User: The starting design is a 79-residue minibinder against the molybdate-binding domain of ModE.

Target: MKLSARNVLKGKVKRIVHGSVNSEIVVELPGGVEITSIITKNSAENMGLKEGSEVYAVIKSTSVILASD

Starting design: SLREAIIKRLREYIKELEKLEAEAEPDGDPNNVITVAIIRDKNGRVILVDMEYDPDVRNKESIREAREFFERILKEVEQ

Here is the predicted structure of the unmutated complex.
Amino acid sequence: MKLSARNVLKGKVKRIVHGSVNSEIVVELPGGVEITSIITKNSAENMGLKEGSEVYAVIKSTSVILASD
Amino acid sequence: SLREAIIKRLREYIKELEKLEAEAEPDGDPNNVITVAIIRDKNGRVILVDMEYDPDVRNKESIREAREFFERILKEVEQ
């Protein structure tokens, strides 16, 4: 089954820092945008993530803040 | 402003994590954890913060790591 996600952003893993139970994954997107995601170490290993890996960041619409001046 | 909205959400997340931490277990399930994310624009400004977890999360180390991460981000954004 395909998930319908409104905010799917393609990027590349720039940096991985493994902690005791979690891994911090920094993903670089076009335009110099960065996403930092903290996921379980098991998930990072199961995905085979390493520097240079292509990934998709999926952002729920409820996490988005719209702000204007 | 966006900055004020990010600060508000960070404070809400930190408060929520403090409550979870009070009930957490030192040796909780390493696969039932807090997942967190932030997005920075090209100038390094934080423009999105998010966290997810199952309602029964009890892994104290994971909850603490998430809280400490958000506390660092909050200090950054407040300066």
């Amino acid at each position: 089954m395909k998930l319908s996600a409104r905010n799917v952003l393609k990027g590349k893993v720039k940096r991985i820092v493994h902690g005791s139970v979690n891994s911090e994954i920094v993903v670089e997107l076009p335009g110099g945008v960065e996403i930092t995601s903290i996921i379980t170490k098991n998930s990072a290993e199961n995905m085979g993530l390493k520097e240079g890996s292509e990934v998709y960041a999926v952002i729920k619409s409820t996490s988005v803040i719209l702000a204007s001046d | 402003s966006l900055r004020e909205a990010i600060i508000k959400r960070l404070r809400e997340y930190i408060k929520e994590l403090e409550k979870l931490e009070a009930e957490a277990e030192p040796d909780g399930d390493p696969n039932n954890v807090i997942t967190v994310a932030i997005i920075r624009d090209k100038n390094g400004r934080v423009i999105l913060v998010d966290m997810e977890y199952d309602p029964d999360v009890r892994n104290k180390e994971s909850i603490r790591e998430a809280r400490e991460f958000f506390e660092r981000i909050l200090k950054e954004v407040e300066q």

How does it sit?

Model: Its first strand pairs with a target strand, Val36, Ile38 and Arg40 making backbone hydrogen bonds to target Ile38, Thr36 and Glu34. Its first helix rests on target Ile65, its second strand lies by target Ile59, Lys60 and Ser63, and its second helix reaches target Ser20 and Asn22. All structures and binding outcomes here are computed, not measured. Residues are the binder's unless marked as the target's.

User: First-strand Ile34 grazes target Asn22 and Ile38. Is predicted binding lower or higher after changing isoleucine 34 to leucine?

Model: Much higher, making this design the incumbent. Leu34 only brushes the target, but Met51 gains a hydrogen bond to target Lys60, and Ser62 bonds to target Asn22. Leucine may help the whole binder settle.

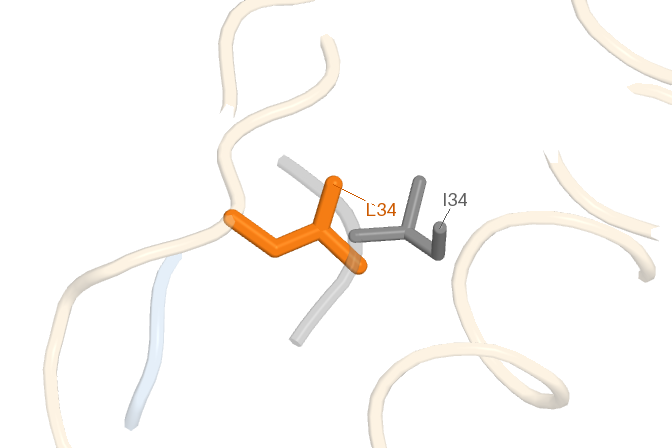
Isoleucine 34 to leucine, old side chain gray and new orange; target residues, blue in close-ups, are too distant to appear. Each close-up shows one of several predicted models, with close polar atoms joined by dashes; a bond that most other predictions lack is treated as absent in the text.

User: Second-strand Val49 skims target Ser63. Is valine 49 to aspartate predicted to improve on the incumbent?

Model: No, a large step backward. Asp49 makes little contact, and Asp50 and Met51 lose their bonds to target Lys60. A charged residue poorly suited to strands may unsettle this one.

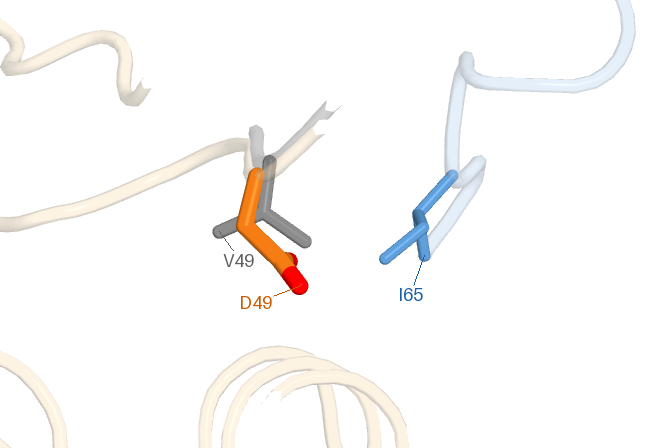
Valine 49 to aspartate, with target Ile65.

User: Second-helix Ser62 bonds to target Asn22 through backbone and side chain. Would serine 62 to alanine mature affinity?

Model: No, predicted affinity stays flat. The backbone bond survives, so the hydroxyl seems dispensable.

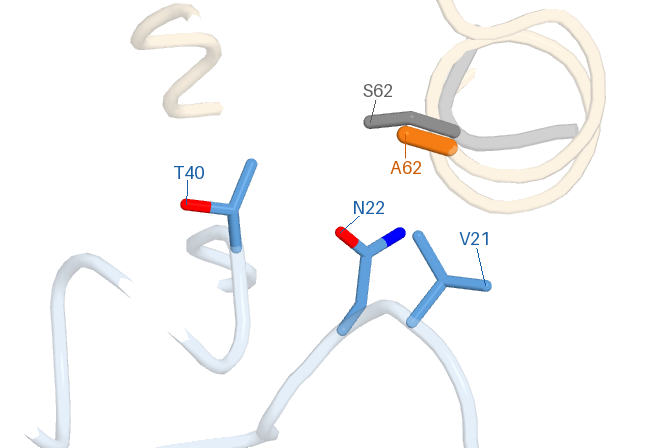
Serine 62 to alanine, with target Val21, Asn22 and Thr40.

User: Arg40 pairs with target Glu34, and loop residue Asp41 grazes target Gly32 and Val33. Does binding fall or rise with arginine 40 to leucine plus aspartate 41 to histidine?

Model: It is predicted to fall sharply. Leu40 meets target Val33 and Ile35, His41 takes over the backbone pairing, and Leu2 and Ala5 leave target Ile65. The strand pairing seems to shift, though neither edit can be singled out.

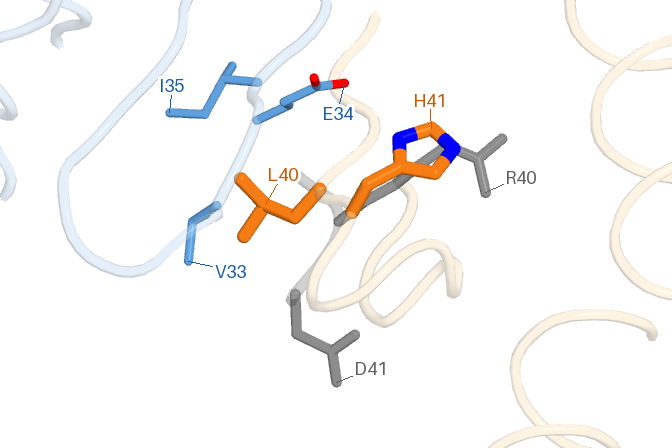
Arginine 40 to leucine and aspartate 41 to histidine, with target Val33, Glu34 and Ile35.

User: Next to Arg40, Ile39 nestles against target Ile35 and Ile59. Is isoleucine 39 to asparagine plus arginine 40 to leucine a predicted improvement?

Model: No, a large step backward, with no reliable placement of the binder. Putting a polar group against that hydrophobic patch may hurt, but the edits' effects cannot be separated.

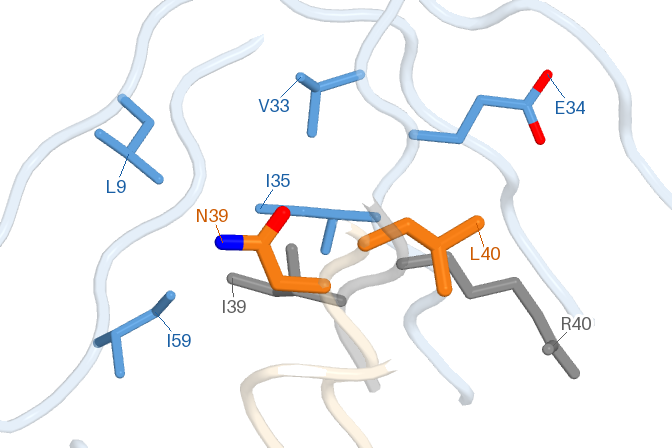
Isoleucine 39 to asparagine and arginine 40 to leucine, with target residues including Glu34, Ile35 and Ile59.

User: Val36 pairs with and leans against target Ile38. Would valine 36 to isoleucine mature affinity?

Model: No, it severely erodes predicted affinity. Those contacts persist, but Ala37 leaves target Ser37, and bonds to target Lys60 disappear. The extra bulk may displace the sheet.

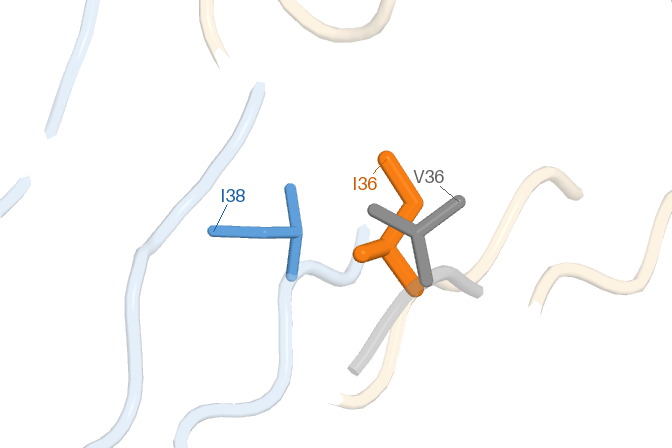
Valine 36 to isoleucine, with target Ile38.

User: Second-strand Asp50 makes a salt bridge with target Lys60 and a hydrogen bond with target Ser63. Is predicted binding lower or higher after aspartate 50 to tyrosine?

Model: Neither; essentially the same. Tyr50 lies against target Ile59 and Ser63, perhaps offsetting the lost polar bonds.

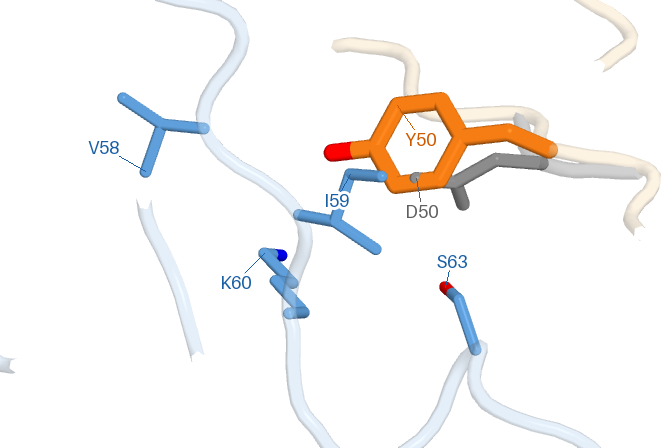
Aspartate 50 to tyrosine, with target Val58, Ile59, Lys60 and Ser63.

User: In the loop before the first strand, Asn32 grazes target Thr40 and Val33 has no consistent partner. Is asparagine 32 to valine plus valine 33 to glutamate expected to beat the incumbent?

Model: Yes, an improvement, and both edits carry forward. Val32 still grazes target Thr40, Glu33 hydrogen-bonds to target Ser43, Pro30 meets target Val21, and Val36 bonds to target Ser37. The loop may sit better, though the credit belongs to the pair.

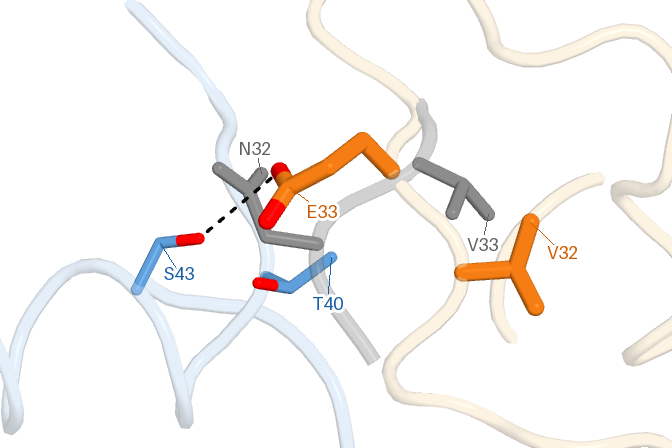
Asparagine 32 to valine and valine 33 to glutamate, the old binder overlaid on the new pose, with target Thr40 and Ser43.

User: Binder Ile38 pairs with and rests on target Thr36. Would isoleucine 38 to alanine mature affinity?

Model: No, predicted affinity stays flat, so isoleucine remains. Alanine loses the packing but keeps the backbone bond, which apparently matters more.

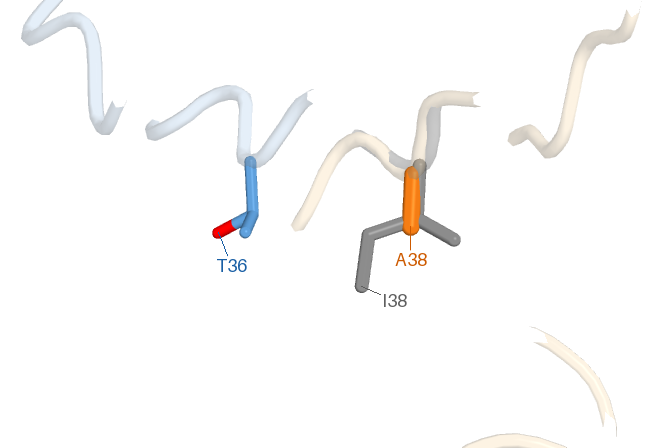
Isoleucine 38 to alanine, with target Thr36.

User: First-helix Arg9 lies against target Ile65. Is modelled binding lower or higher after arginine 9 to isoleucine?

Model: Lower. Ile9 keeps that contact, but Leu2 and Ala5 lose it, and Asp50's salt bridge breaks. Branching near the backbone may shift the helix.

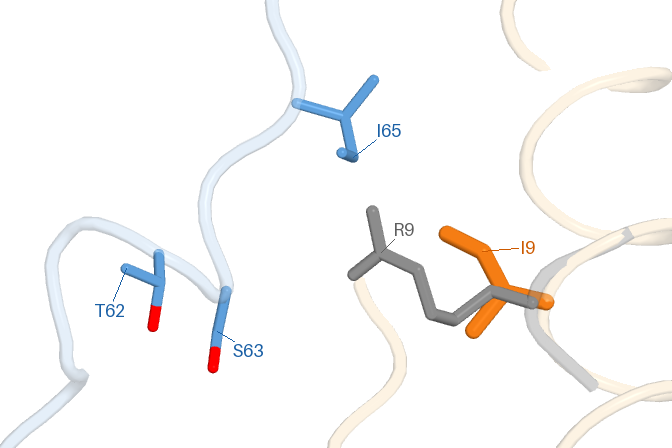
Arginine 9 to isoleucine, with target Thr62, Ser63 and Ile65.

User: Second-helix Glu65 hydrogen-bonds to target Asn22. Is glutamate 65 to glycine a predicted improvement?

Model: No, roughly equal. Glycine hardly reaches that residue, while Leu48 gains contact with target Val64. The lost bond probably contributes little.

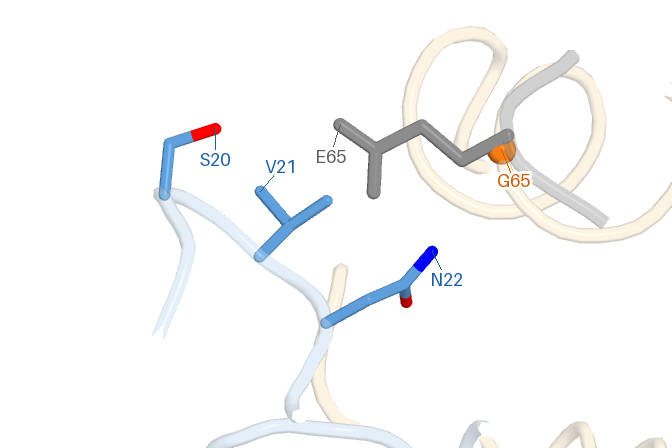
Glutamate 65 to glycine, with target Ser20, Val21 and Asn22.

User: First-helix Leu2 touches target Ile65, and Val36 sits against target Ile38. Would leucine 2 to aspartate plus valine 36 to isoleucine mature affinity?

Model: No, predicted affinity erodes sharply. Asp2 merely brushes target Ala67, and Ile36 stays paired but loses the bond to target Ser37. Ile36 alone is already costly, so aspartate's share is unclear.

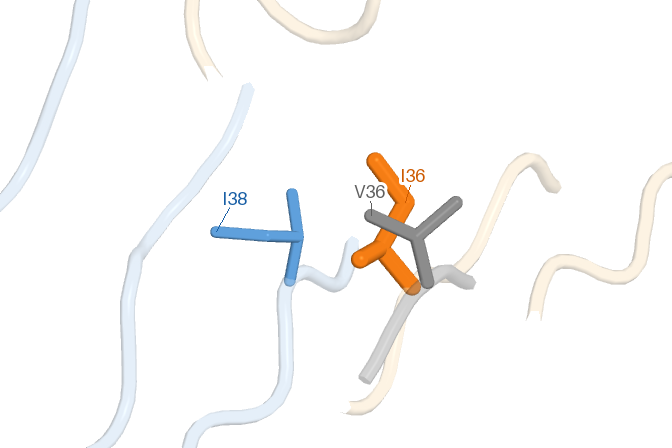
Valine 36 to isoleucine, with target Ile38.

User: Back at the contact with target Thr36, is predicted binding lower or higher after isoleucine 38 to valine?

Model: Essentially the same. Valine keeps both pairing and packing, so the extra methyl group seems unnecessary.

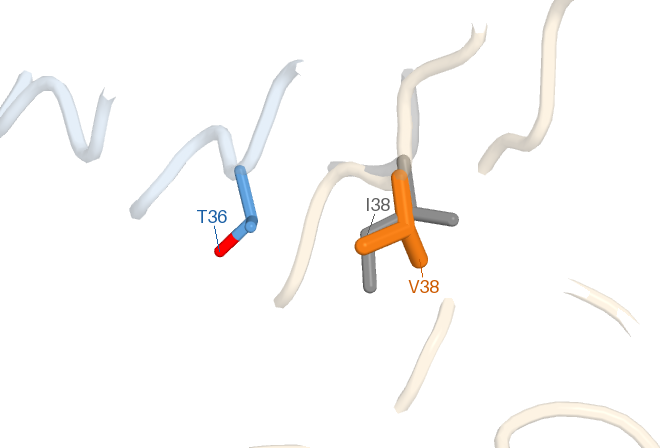
Isoleucine 38 to valine, with target Thr36.

User: Ile39 contacts target Ile35 and Ile59. Is isoleucine 39 to histidine predicted to improve on the incumbent?

Model: No, a step backward. Histidine reaches the same partners, but Leu2, Ile38 and Asp50 lose target contacts. A flat, polar ring probably fits this hydrophobic patch less well.

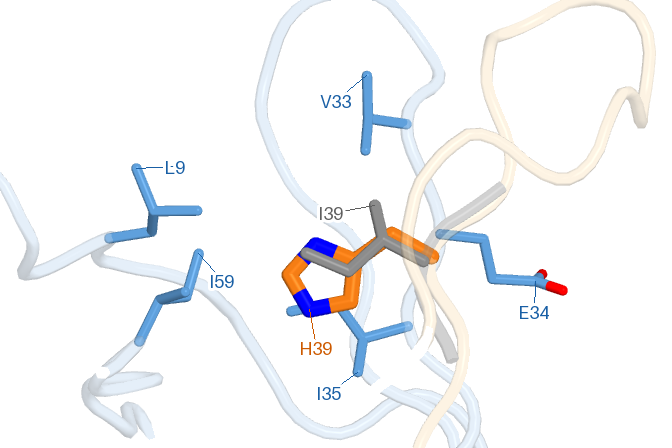
Isoleucine 39 to histidine, with target residues including Leu9, Ile35 and Ile59.

User: First-strand Thr35 rests on target Ile39. Would threonine 35 to serine mature affinity?

Model: No, computed affinity stays flat. Serine holds the same contact, suggesting the methyl group adds little.

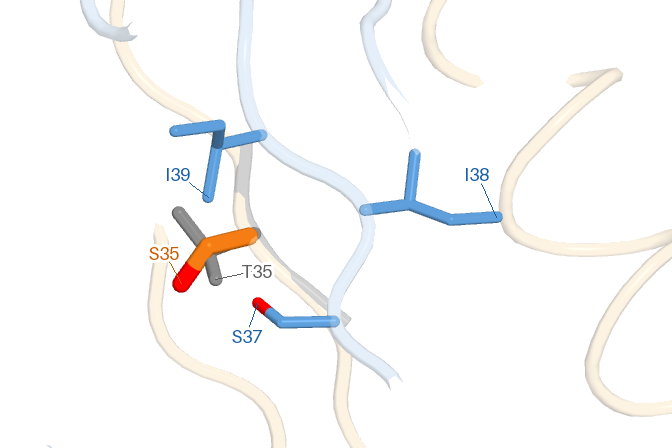
Threonine 35 to serine, with target Ser37, Ile38 and Ile39.

User: Asp50 still bonds to target Lys60 and Ser63. Is predicted binding lower or higher after aspartate 50 to threonine?

Model: Higher, and this design becomes the incumbent. Thr50 hydrogen-bonds to target Ser63 without the salt bridge. As with tyrosine, the charge seems expendable, and threonine's preference for strands may supply the gain.

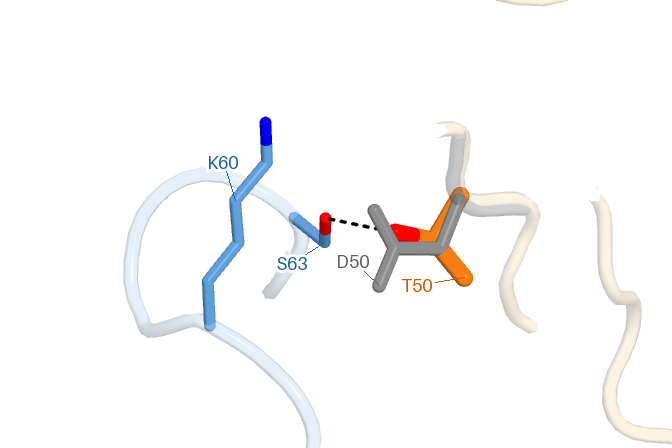
Aspartate 50 to threonine, with target Lys60 and Ser63.

User: First-strand Ala37 sits against target Ser37. Is alanine 37 to phenylalanine an expected improvement?

Model: No, a large step backward. The ring additionally reaches target Ile35 and Ile59, but Val36 loses its bond to target Ser37. Bulk here may strain the strand pairing.

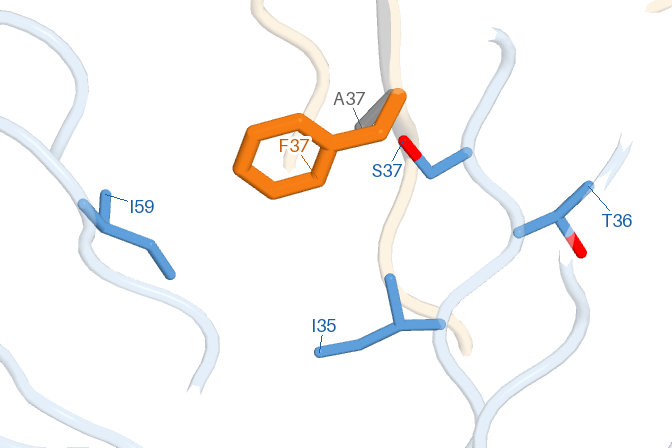
Alanine 37 to phenylalanine, with target Ile35, Thr36, Ser37 and Ile59.

User: Ile38 still rests on target Thr36. With Thr50 in place, would isoleucine 38 to alanine mature affinity?

Model: Yes, it matures predicted affinity and is kept. Backbone pairing remains and Leu48 gains target Ile65, while Thr50 and Ser62's backbone lose hydrogen bonds. These contacts do not clearly explain the gain. The same edit is neutral alongside Asp50, so context appears to matter.

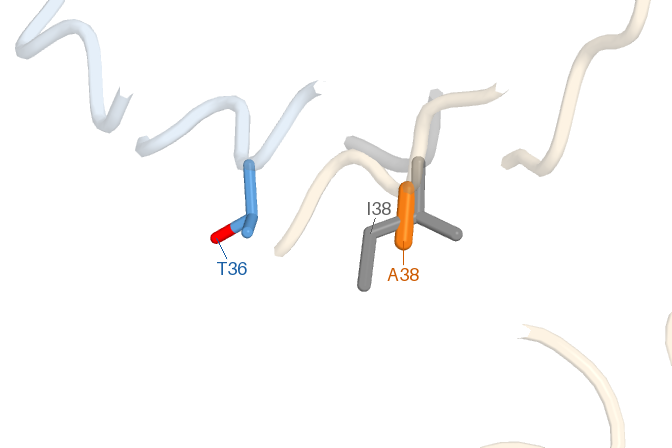
Isoleucine 38 to alanine, with target Thr36.

User: Which design is best overall?

Model: The one carrying Val32, Glu33, Leu34, Ala38 and Thr50. It is predicted to bind far better than the start, with a confidently modelled interface.

Final design: SLREAIIKRLREYIKELEKLEAEAEPDGDPNVELTVAAIRDKNGRVILVTMEYDPDVRNKESIREAREFFERILKEVEQ

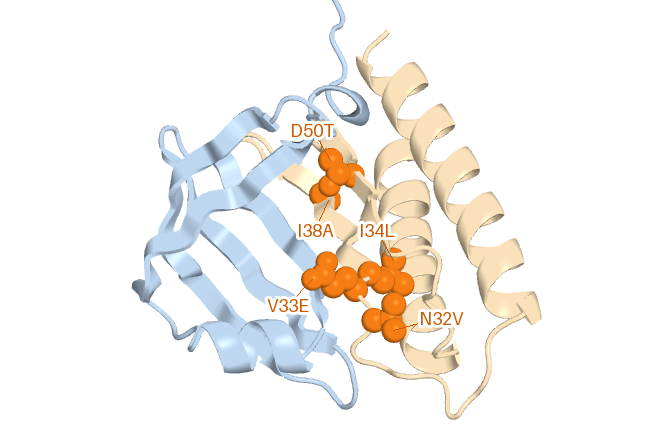
The final complex, target pale blue and binder pale orange, with side chains that differ from the start as orange spheres.

User: What does this target want from a binder?

Model: The predictions favor backbone pairing from binder positions 36, 38 and 40 to target Ile38, Thr36 and Glu34. Along that strand they prefer leucine at 34, valine at 36, alanine at 37, and hydrophobic isoleucine at 39 facing target Ile35. Around it, they favor Ala5 and Arg9 against target Ile65, a second strand with hydrophobic Leu48 and Val49 followed by Thr50, and the Val32 and Glu33 pair. Alanine at 38 helps once Thr50 is present, while 35, 62 and 65 tolerate smaller side chains.

They disfavor extra bulk at 36 or 37, polar residues at 39, aspartate at 49, isoleucine at 9, and Leu40 combined with His41. Preserving the fit of the paired strands appears to matter more than adding contacts.